A protein surface that mixes exposed hydrophobic side chains with charged ones poses a double problem: a binder has to cover the greasy parts closely without stranding polar groups away from water. The site on this bacterial DUF3782 domain-containing protein was of that kind, with aromatic helices, neighboring strands and a scattering of acids and lysines.

Target sequence: MKFNPFGSKWGDFIEDFVAPAAEWLFKEWGIEIHEVYQQARKWREDGKRIEIDIVGVNSEYIVLIKVSTTLGIDDVKEHLERLAQFREFFPQYGNRKIVGAVAGIVIDEGADKFAYKNGLFVIAQSGESVKILNDPNFKPKLL

Starting 65-residue minibinder: PVEFAFNLLLEYMEYKRKEETNKEELIEFIRDYGARFFRKLREFVPEEEVEYYQRIFEKKLKSLE

Predicted starting complex, target first:
């Protein structure tokens, strides 16, 4: 039995405020997002399914963000799988560059480093701010 | 989880402040956005905690006027 004291309602609440944050958080990294969608879901006739918490889009980039109350390594691994599958499910975005990010209120030991190693942005609280924690020299993996 | 989301709210206010040229539209937008935040927050925490964050928010909003 999983026990999240706030359940999925907190996840939805957090997503509602992380989604607009994509606009300003990624602007400093040269990615100016023009459209944001939450809970992007697609079902294929072959039974395959995908769900992305937040999708930020402009003419050049697609930013895929997973939001977790507690971000663990398994969450990051799952998101990496979603990133690899995204173009197959959403071919309408063509050749736009896919960039991944994970957001967490609590970061499990090693989850941030694992995300960095795999080319993902990490969004988390630092002091009284919510920031992209990656070093300025970080280069995201483009898919 | 409350502090995380509230910090996002405050940062969005600052972002919009830098992007807006019409002060009256900015204040109206921020007030409406804050009202949505606190309406949702009441589903999770006691009113005393909501009022705590509201006082901080309103103080920052007044600093824009």
């Amino acid at each position: 039995m999983k026990f999240n004291p706030f359940g999925s309602k907190w996840g939805d609440f957090i997503e509602d405020f992380v989604a607009p944050a994509a606009e300003w958080l990624f602007k400093e990294w040269g990615i100016e997002i023009h459209e944001v969608y939450q809970q992007a879901r697609k079902w294929r006739e072959d039974g395959k399914r995908i769900e992305i918490d937040i999708v930020g889009v402009n003419s050049e980039y697609i930013v895929l963000i997973k939001v977790s109350t507690t971000l663990g390594i398994d969450d990051v691994k799952e998101h990496l799988e979603r990133l690899a599958q995204f173009r197959e499910f959403f071919p309408q975005y063509g050749n736009r560059k896919i960039v991944g990010a994970v957001a967490g209120i609590v970061i499990d030991e090693g989850a941030d480093k694992f995300a960095y190693k795999n080319g993902l942005f990490v969004i988390a609280q630092s002091g009284e701010s919510v920031k992209i924690l990656n070093d300025p020299n970080f280069k995201p993996k483009l898919l | 989880p409350v502090e995380f989301a509230f910090n996002l709210l405050l940062e969005y206010m600052e972002y919009k402040r830098k992007e807006e040229t019409n002060k009256e539209e900015l204040i109206e937008f921020i007030r409406d956005y804050g009202a949505r935040f606190f309406r949702k927050l009441r589903e999770f925490v006691p009113e005393e905690e909501v009022e705590y964050y509201q006082r901080i928010f309103e103080k920052k909003l007044k600093s824009l006027e």

In the starting design, the binder's first helix ran from target Trp10 and Ile105 past Val130 to Trp24, while its second helix lay against target Phe13 and Phe17. Each mutant was compared with the parent sequence, meaning the best design up to that point. All structures and changes in binding came from a computer model, and none was measured at the bench.

## Mutant 1: Y15V

Binder Tyr15, in the first helix, packed against target Glu23 and Trp24 and hydrogen-bonded to Glu23. With Y15V, predicted affinity was about the same, and the parent sequence stayed. Valine kept only the Trp24 contact, while binder Leu8 and Tyr12 lost touch with target Trp24 and Pro20, respectively. The bond to Glu23 was apparently dispensable, perhaps because water can satisfy an exposed acid equally well.

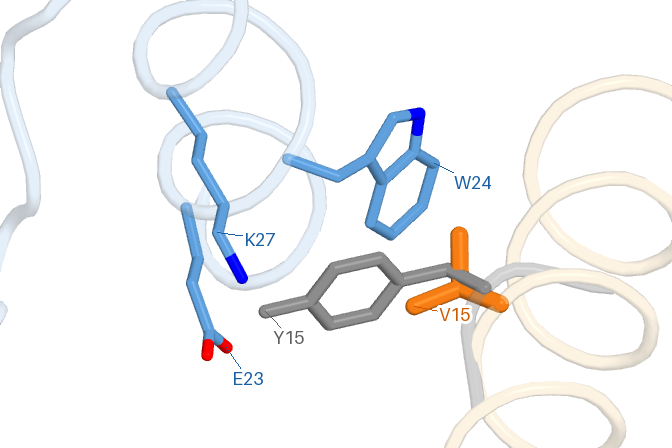
Y15V near target Glu23, Trp24 and Lys27, with the old side chain in gray, the new one in orange and target residues in blue. These views use one predicted model apiece and draw its polar contacts as dashes; only those that persist from model to model count as bonds in the text.

## Mutant 2: F44Y

F44Y added a hydroxyl to binder Phe44, which lay in the second helix against target Lys9, Trp10 and Phe13. The model found this mutant about as likely to bind, so it was not kept. Tyrosine held the same packing and hydrogen-bonded to the backbone of Lys9. Elsewhere, binder Phe4 reached target Gly104 and binder Val45 reached Trp10, but the backbone bond from Phe4 to target Gln125 disappeared. The gains and the loss may have canceled.

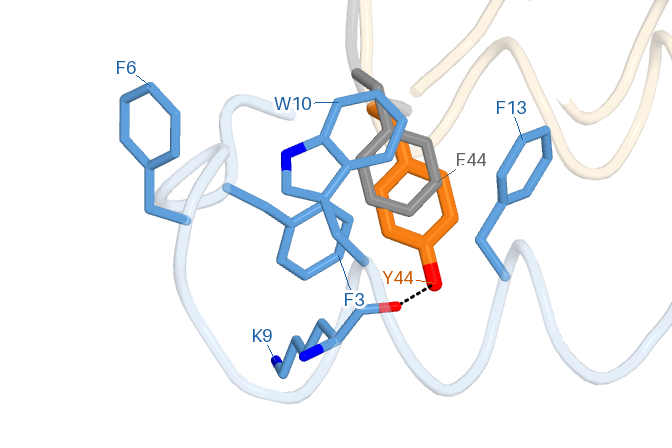
F44Y with target Phe3, Phe6, Lys9, Trp10 and Phe13.

## Mutant 3: N7H

Binder Asn7, in the first helix, rested on target Glu128 and hydrogen-bonded to its backbone. N7H left predicted affinity essentially unchanged and was set aside. Histidine reproduced both interactions, which suggested that one polar side chain had simply stood in for another.

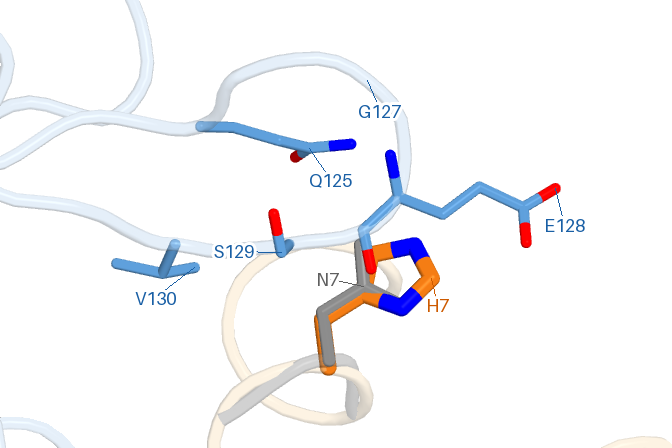
N7H beside target Gln125, Gly127, Glu128, Ser129 and Val130.

## Mutant 4: P1M

At the binder's N-terminus, Pro1 touched target Trp10. Predicted affinity held steady with P1M, and the parent sequence was retained. The longer methionine reached target Thr69 and Ile105 as well as Trp10, but a flexible side chain at the end of a chain may gain little from such contacts.

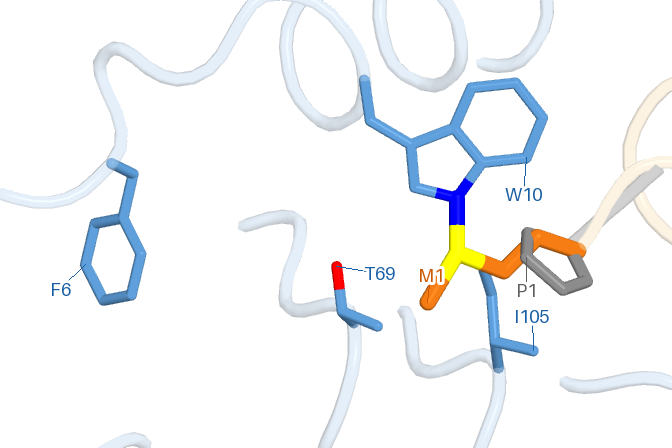
P1M with target Phe6, Trp10, Thr69 and Ile105.

## Mutant 5: Y33F

Y33F removed the hydroxyl from binder Tyr33, a second-helix residue lying on target Phe17. By the model, binding was neither more nor less likely, and the substitution was dropped. Phenylalanine stayed on Phe17 and also met target Pro20, so the hydroxyl seemed to have contributed little.

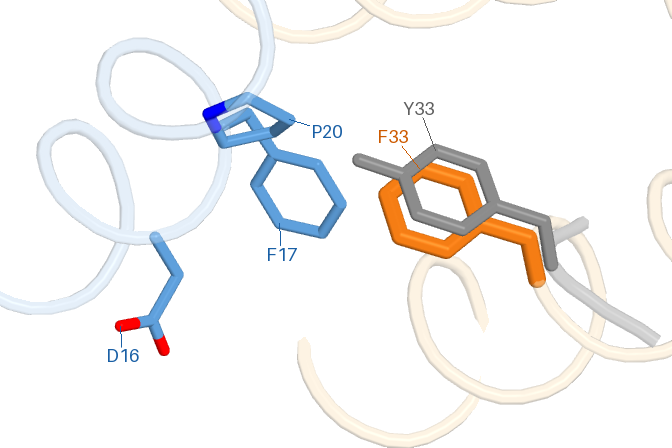
Y33F next to target Asp16, Phe17 and Pro20.

## Mutant 6: F44P

F44P put proline in place of the binder ring that covered target Lys9, Trp10 and Phe13. Predicted affinity was lower, and the mutant was discarded. The model could not place it on the target with confidence, so no new contacts could be read. Proline lacks the backbone NH used in helical hydrogen bonds and has little reach, so it may have both distorted the second helix and uncovered the target's aromatic rings.

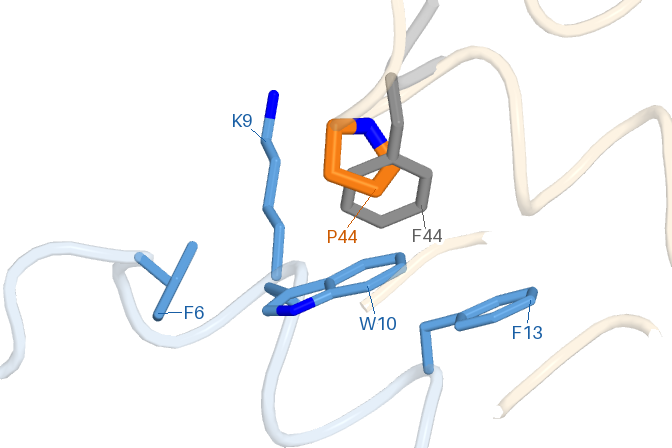
F44P with target Phe6, Lys9, Trp10 and Phe13.

## Mutant 7: E3D

Binder Glu3, early in the first helix, only grazed target Gln125. Shortening it with E3D made no real difference to predicted affinity, and glutamate stayed. Aspartate had the same charge and the same marginal contact, as suited a position that probably faced mostly solvent.

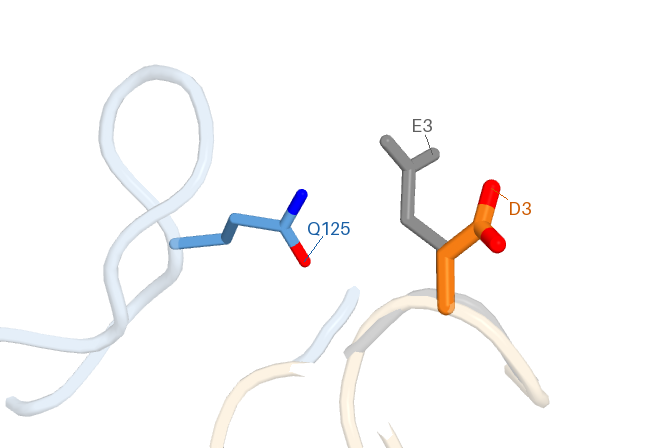
E3D near target Gln125.

## Mutant 8: Y33S

Y33S took away the whole ring of binder Tyr33, which had leaned on target Phe17. The mutant was about as likely to bind, by the model, and was not adopted. Serine made no lasting contact, and the binder's Asn7 and Phe4 lost their hydrogen bonds to the target. However, binder Ala5 now touched Phe17, and binder Lys16 formed a salt bridge with target Glu23. Together with Y33F, this suggested that the interface could adjust to quite different residues at position 33.

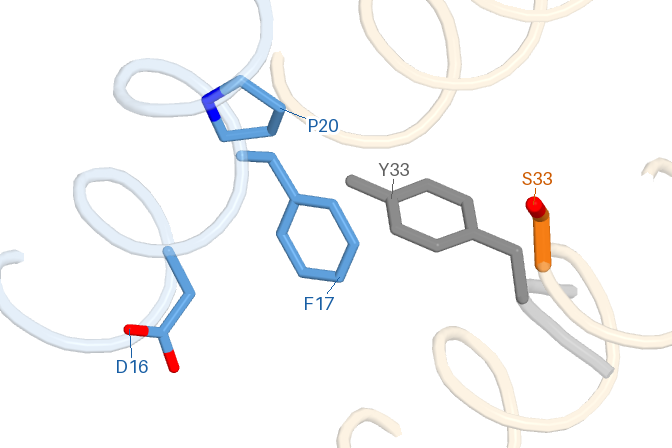
Y33S next to target Asp16, Phe17 and Pro20.

## Mutant 9: F37L

One helical turn farther along, binder Phe37 bridged target Phe13 and Phe17. F37L made binding less likely in the model and was rejected. No reliable bound arrangement emerged. Leucine is hydrophobic too, so the likely difficulty was size and shape: a broad, flat ring may be needed to span the target's phenylalanines.

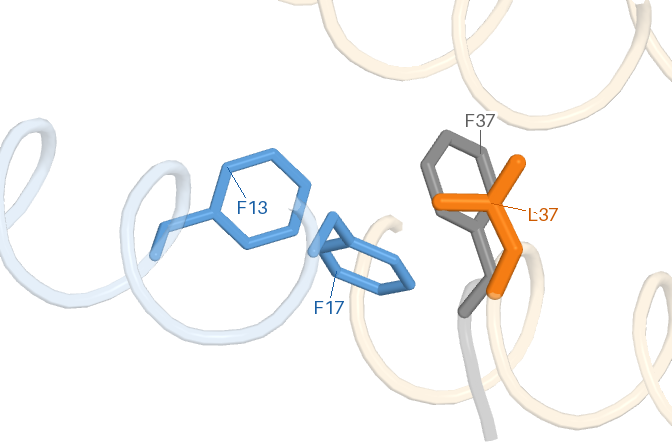
F37L with target Phe13 and Phe17.

## Mutant 10: F44L

F44L exchanged the ring of binder Phe44, packed on target Lys9, Trp10 and Phe13, for a branched aliphatic group. Predicted affinity was higher, and this mutant became the parent sequence. Leucine touched the same residues, while binder Lys40 gained target Phe17 and binder Val45 gained Trp10. Binder Phe4 lost its backbone bond to target Gln125, and binder Tyr12 left target Pro20. Leucine may have let the helix settle more comfortably than either aromatic residue did, while keeping the reach and helical backbone that proline lacked.

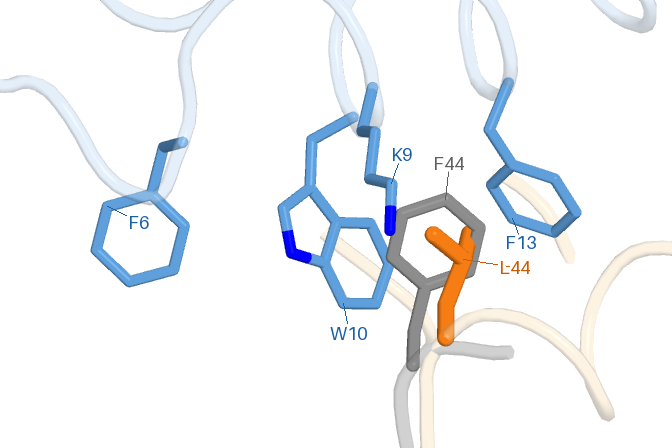
F44L with target Phe6, Lys9, Trp10 and Phe13.

## Mutant 11: N7L

In the new parent sequence, binder Asn7 hydrogen-bonded to target Gln125 and packed on Glu128. With N7L the design was more likely to bind, by the model, and the substitution was carried forward alongside F44L. Leucine gave up the hydrogen bond but lay across target Gln125, Glu128, Ser129 and Val130. Even polar residues offer carbon surface, and covering it was probably worth more than the bond that asparagine or histidine had supplied.

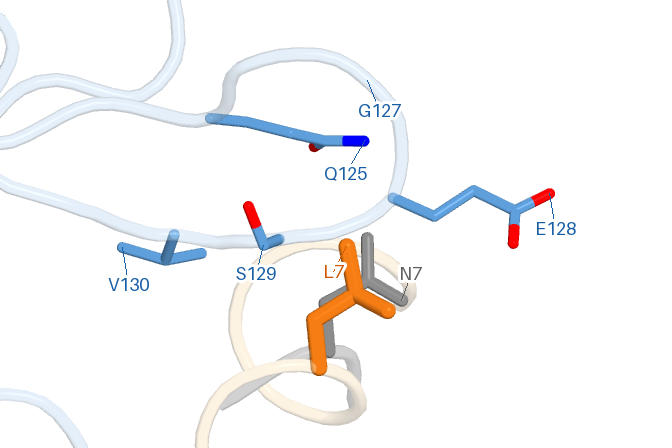
N7L beside target Gln125, Gly127, Glu128, Ser129 and Val130.

## Mutant 12: L8V

Binder Leu8, in the first helix, sat among target Phe17, Val18 and Val130. L8V lowered predicted affinity sharply, so leucine remained. Valine no longer reached Val18, and its neighbors slipped too: binder Phe4 lost target Gly104, Leu7 lost target Ser129, and Glu11 lost its bond to the Val130 backbone. The shorter side chain, which also suits a helix less well, probably left a gap that loosened this whole stretch.

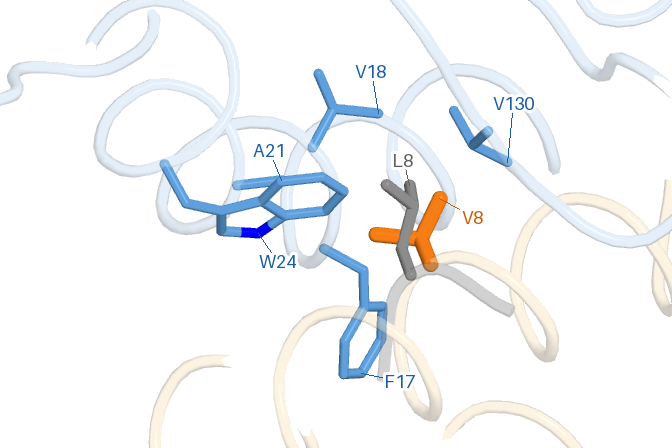
L8V among target Phe17, Val18, Ala21, Trp24 and Val130.

## Mutant 13: E11Q

E11Q neutralized binder Glu11, which packed on target Trp24, Ser129 and Val130 and hydrogen-bonded to the Val130 backbone. Predicted affinity rose, and glutamine joined the parent sequence. It kept the hydrogen bond and the packing on Trp24 and Ser129, though not on Val130. With no added contacts to explain the gain, charge was a plausible cause, since a neutral amide costs less to shield from water than a carboxylate.

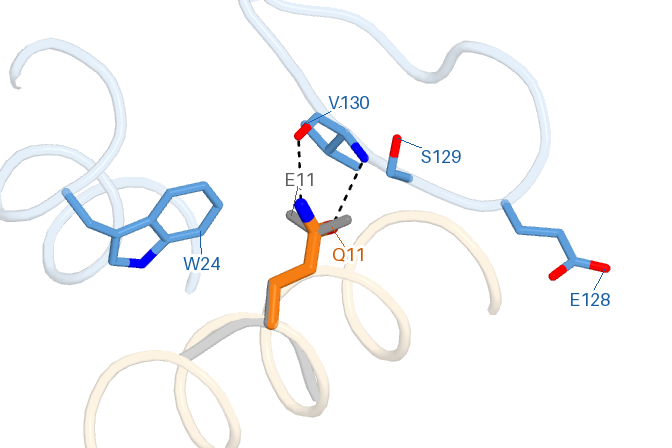
E11Q with target Trp24, Glu128, Ser129 and Val130.

## Mutant 14: F4N

Binder Phe4, near the start of the first helix, nestled among target Ile14, Gly104, Ile105, Ala124 and Val130. The F4N mutant was far less likely to bind, by the model, and went no further. Its position on the target was too uncertain to describe. A small polar amide presumably could neither fill this hydrophobic pocket nor make up for the water it lost on entering.

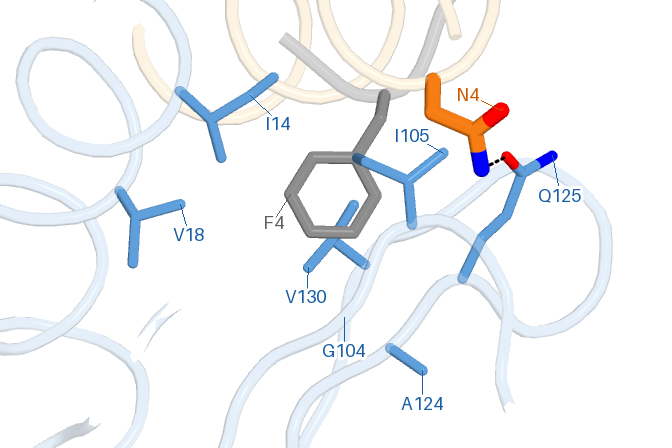
F4N among target Ile14, Val18, Gly104, Ile105, Ala124, Gln125 and Val130.

## Mutant 15: Q11I

Q11I replaced binder Gln11, which lay on target Trp24 and Ser129 and bonded to the Val130 backbone. Predicted affinity fell steeply, and glutamine was retained. The model gave no trustworthy complex to inspect. Unlike glutamate and glutamine, isoleucine has no hydrogen-bonding side chain, and it branches close to the backbone. Removing the charge thus seemed useful only if a slender, polar partner for Val130 remained.

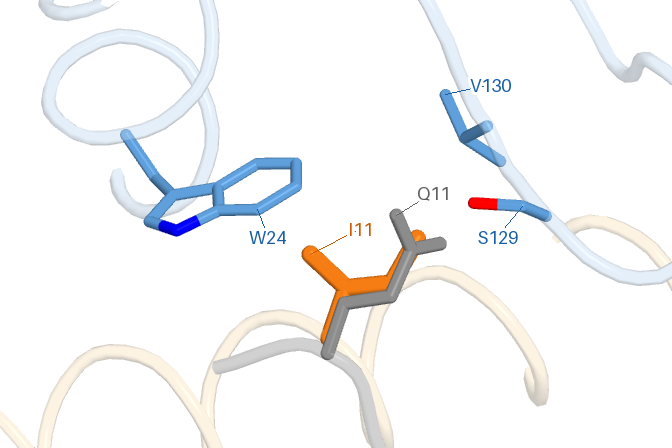
Q11I with target Trp24, Ser129 and Val130.

## Mutant 16: P1M

Binder Pro1 still touched target Trp10 when P1M was tried in the parent sequence carrying N7L, E11Q and F44L. Predicted affinity again stayed level, and the mutant was not taken up. Methionine added target Thr69 and Ile105 as before, reinforcing the impression that extra contact at the terminus counted for little by itself.

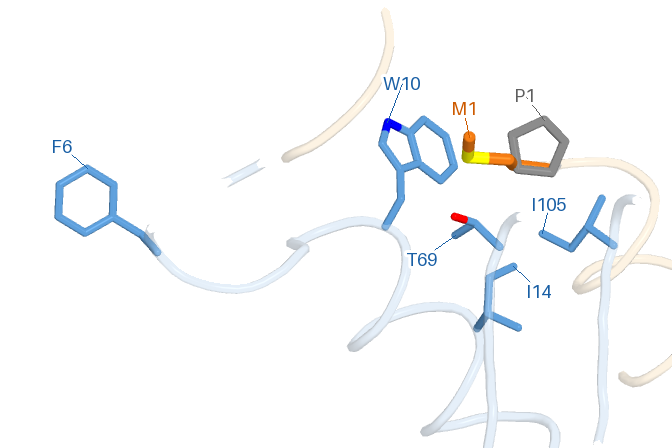
P1M with target Phe6, Trp10, Ile14, Thr69 and Ile105.

## Mutant 17: P1M+V2A+F29A

Binder Pro1 and Val2 both touched target Trp10, whereas Phe29, in the second helix, had no persistent target contact. Combining P1M+V2A+F29A gave higher predicted affinity, and all three were kept. Met1 now lay on target Ile105, Ala2 stayed on Trp10, and Ala29 remained off the interface. Binder Phe4 gained target Val18, while binder Leu8, Tyr12 and Tyr15 lost interactions with target Trp24, Pro20 and Lys27, respectively. The first helix may have shifted slightly, but the contacts offered no clear explanation. P1M alone had been neutral and the other two were never tested separately, so no single substitution could be credited.

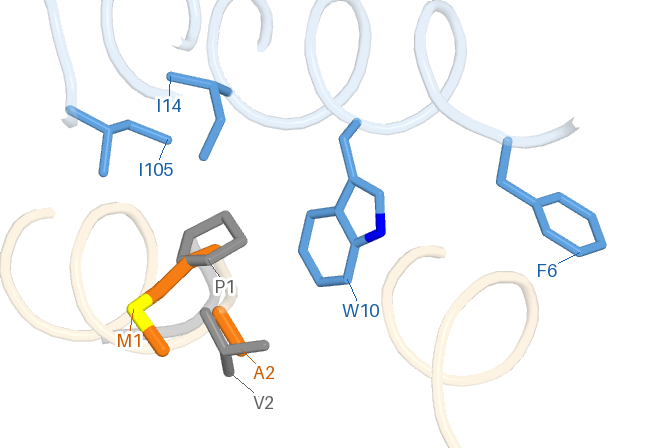
P1M and V2A with target Phe6, Trp10, Ile14 and Ile105.

## What the target asked of a binder

The best design carried P1M+V2A+N7L+E11Q+F29A+F44L. Its predicted affinity was far higher than that of the starting design, and its interface was modeled with confidence.

Final sequence: MAEFAFLLLLQYMEYKRKEETNKEELIEAIRDYGARFFRKLRELVPEEEVEYYQRIFEKKLKSLE

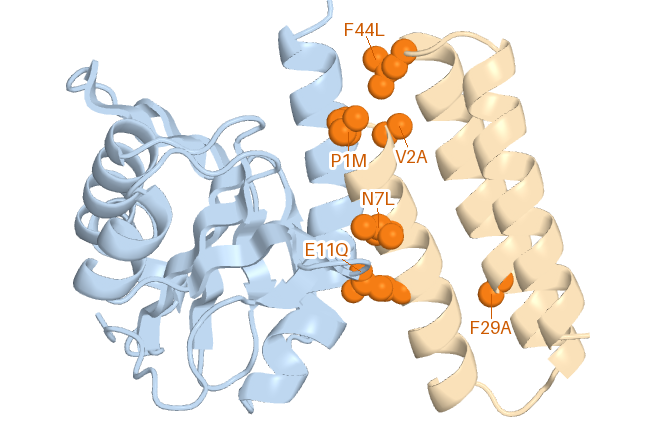
The whole final complex, with the target in pale blue, the binder in pale orange and the side chains that differ from the start as orange spheres.

The predictions favored a closely fitted hydrophobic core. On the binder's first helix, that meant Phe4 in the pocket around target Ile14, Ile105 and Ala124, and Leu8 reaching target Phe17, Val18 and Val130. On the second, it meant an aromatic ring at position 37 across target Phe13 and Phe17, and leucine at position 44 against target Lys9, Trp10 and Phe13. Along the target's strands, the model preferred leucine at binder position 7 and, at position 11, a neutral glutamine able to bond to the backbone of target Val130.

Binder positions 1, 3, 15 and 33 tolerated the substitutions tried, and extra contacts there or an added hydrogen bond at position 44 brought no predicted benefit on their own. The changes to avoid, by these predictions, were a small polar residue at position 4, a shorter side chain at 8, a branched nonpolar one at 11, loss of the ring at 37 and proline at 44.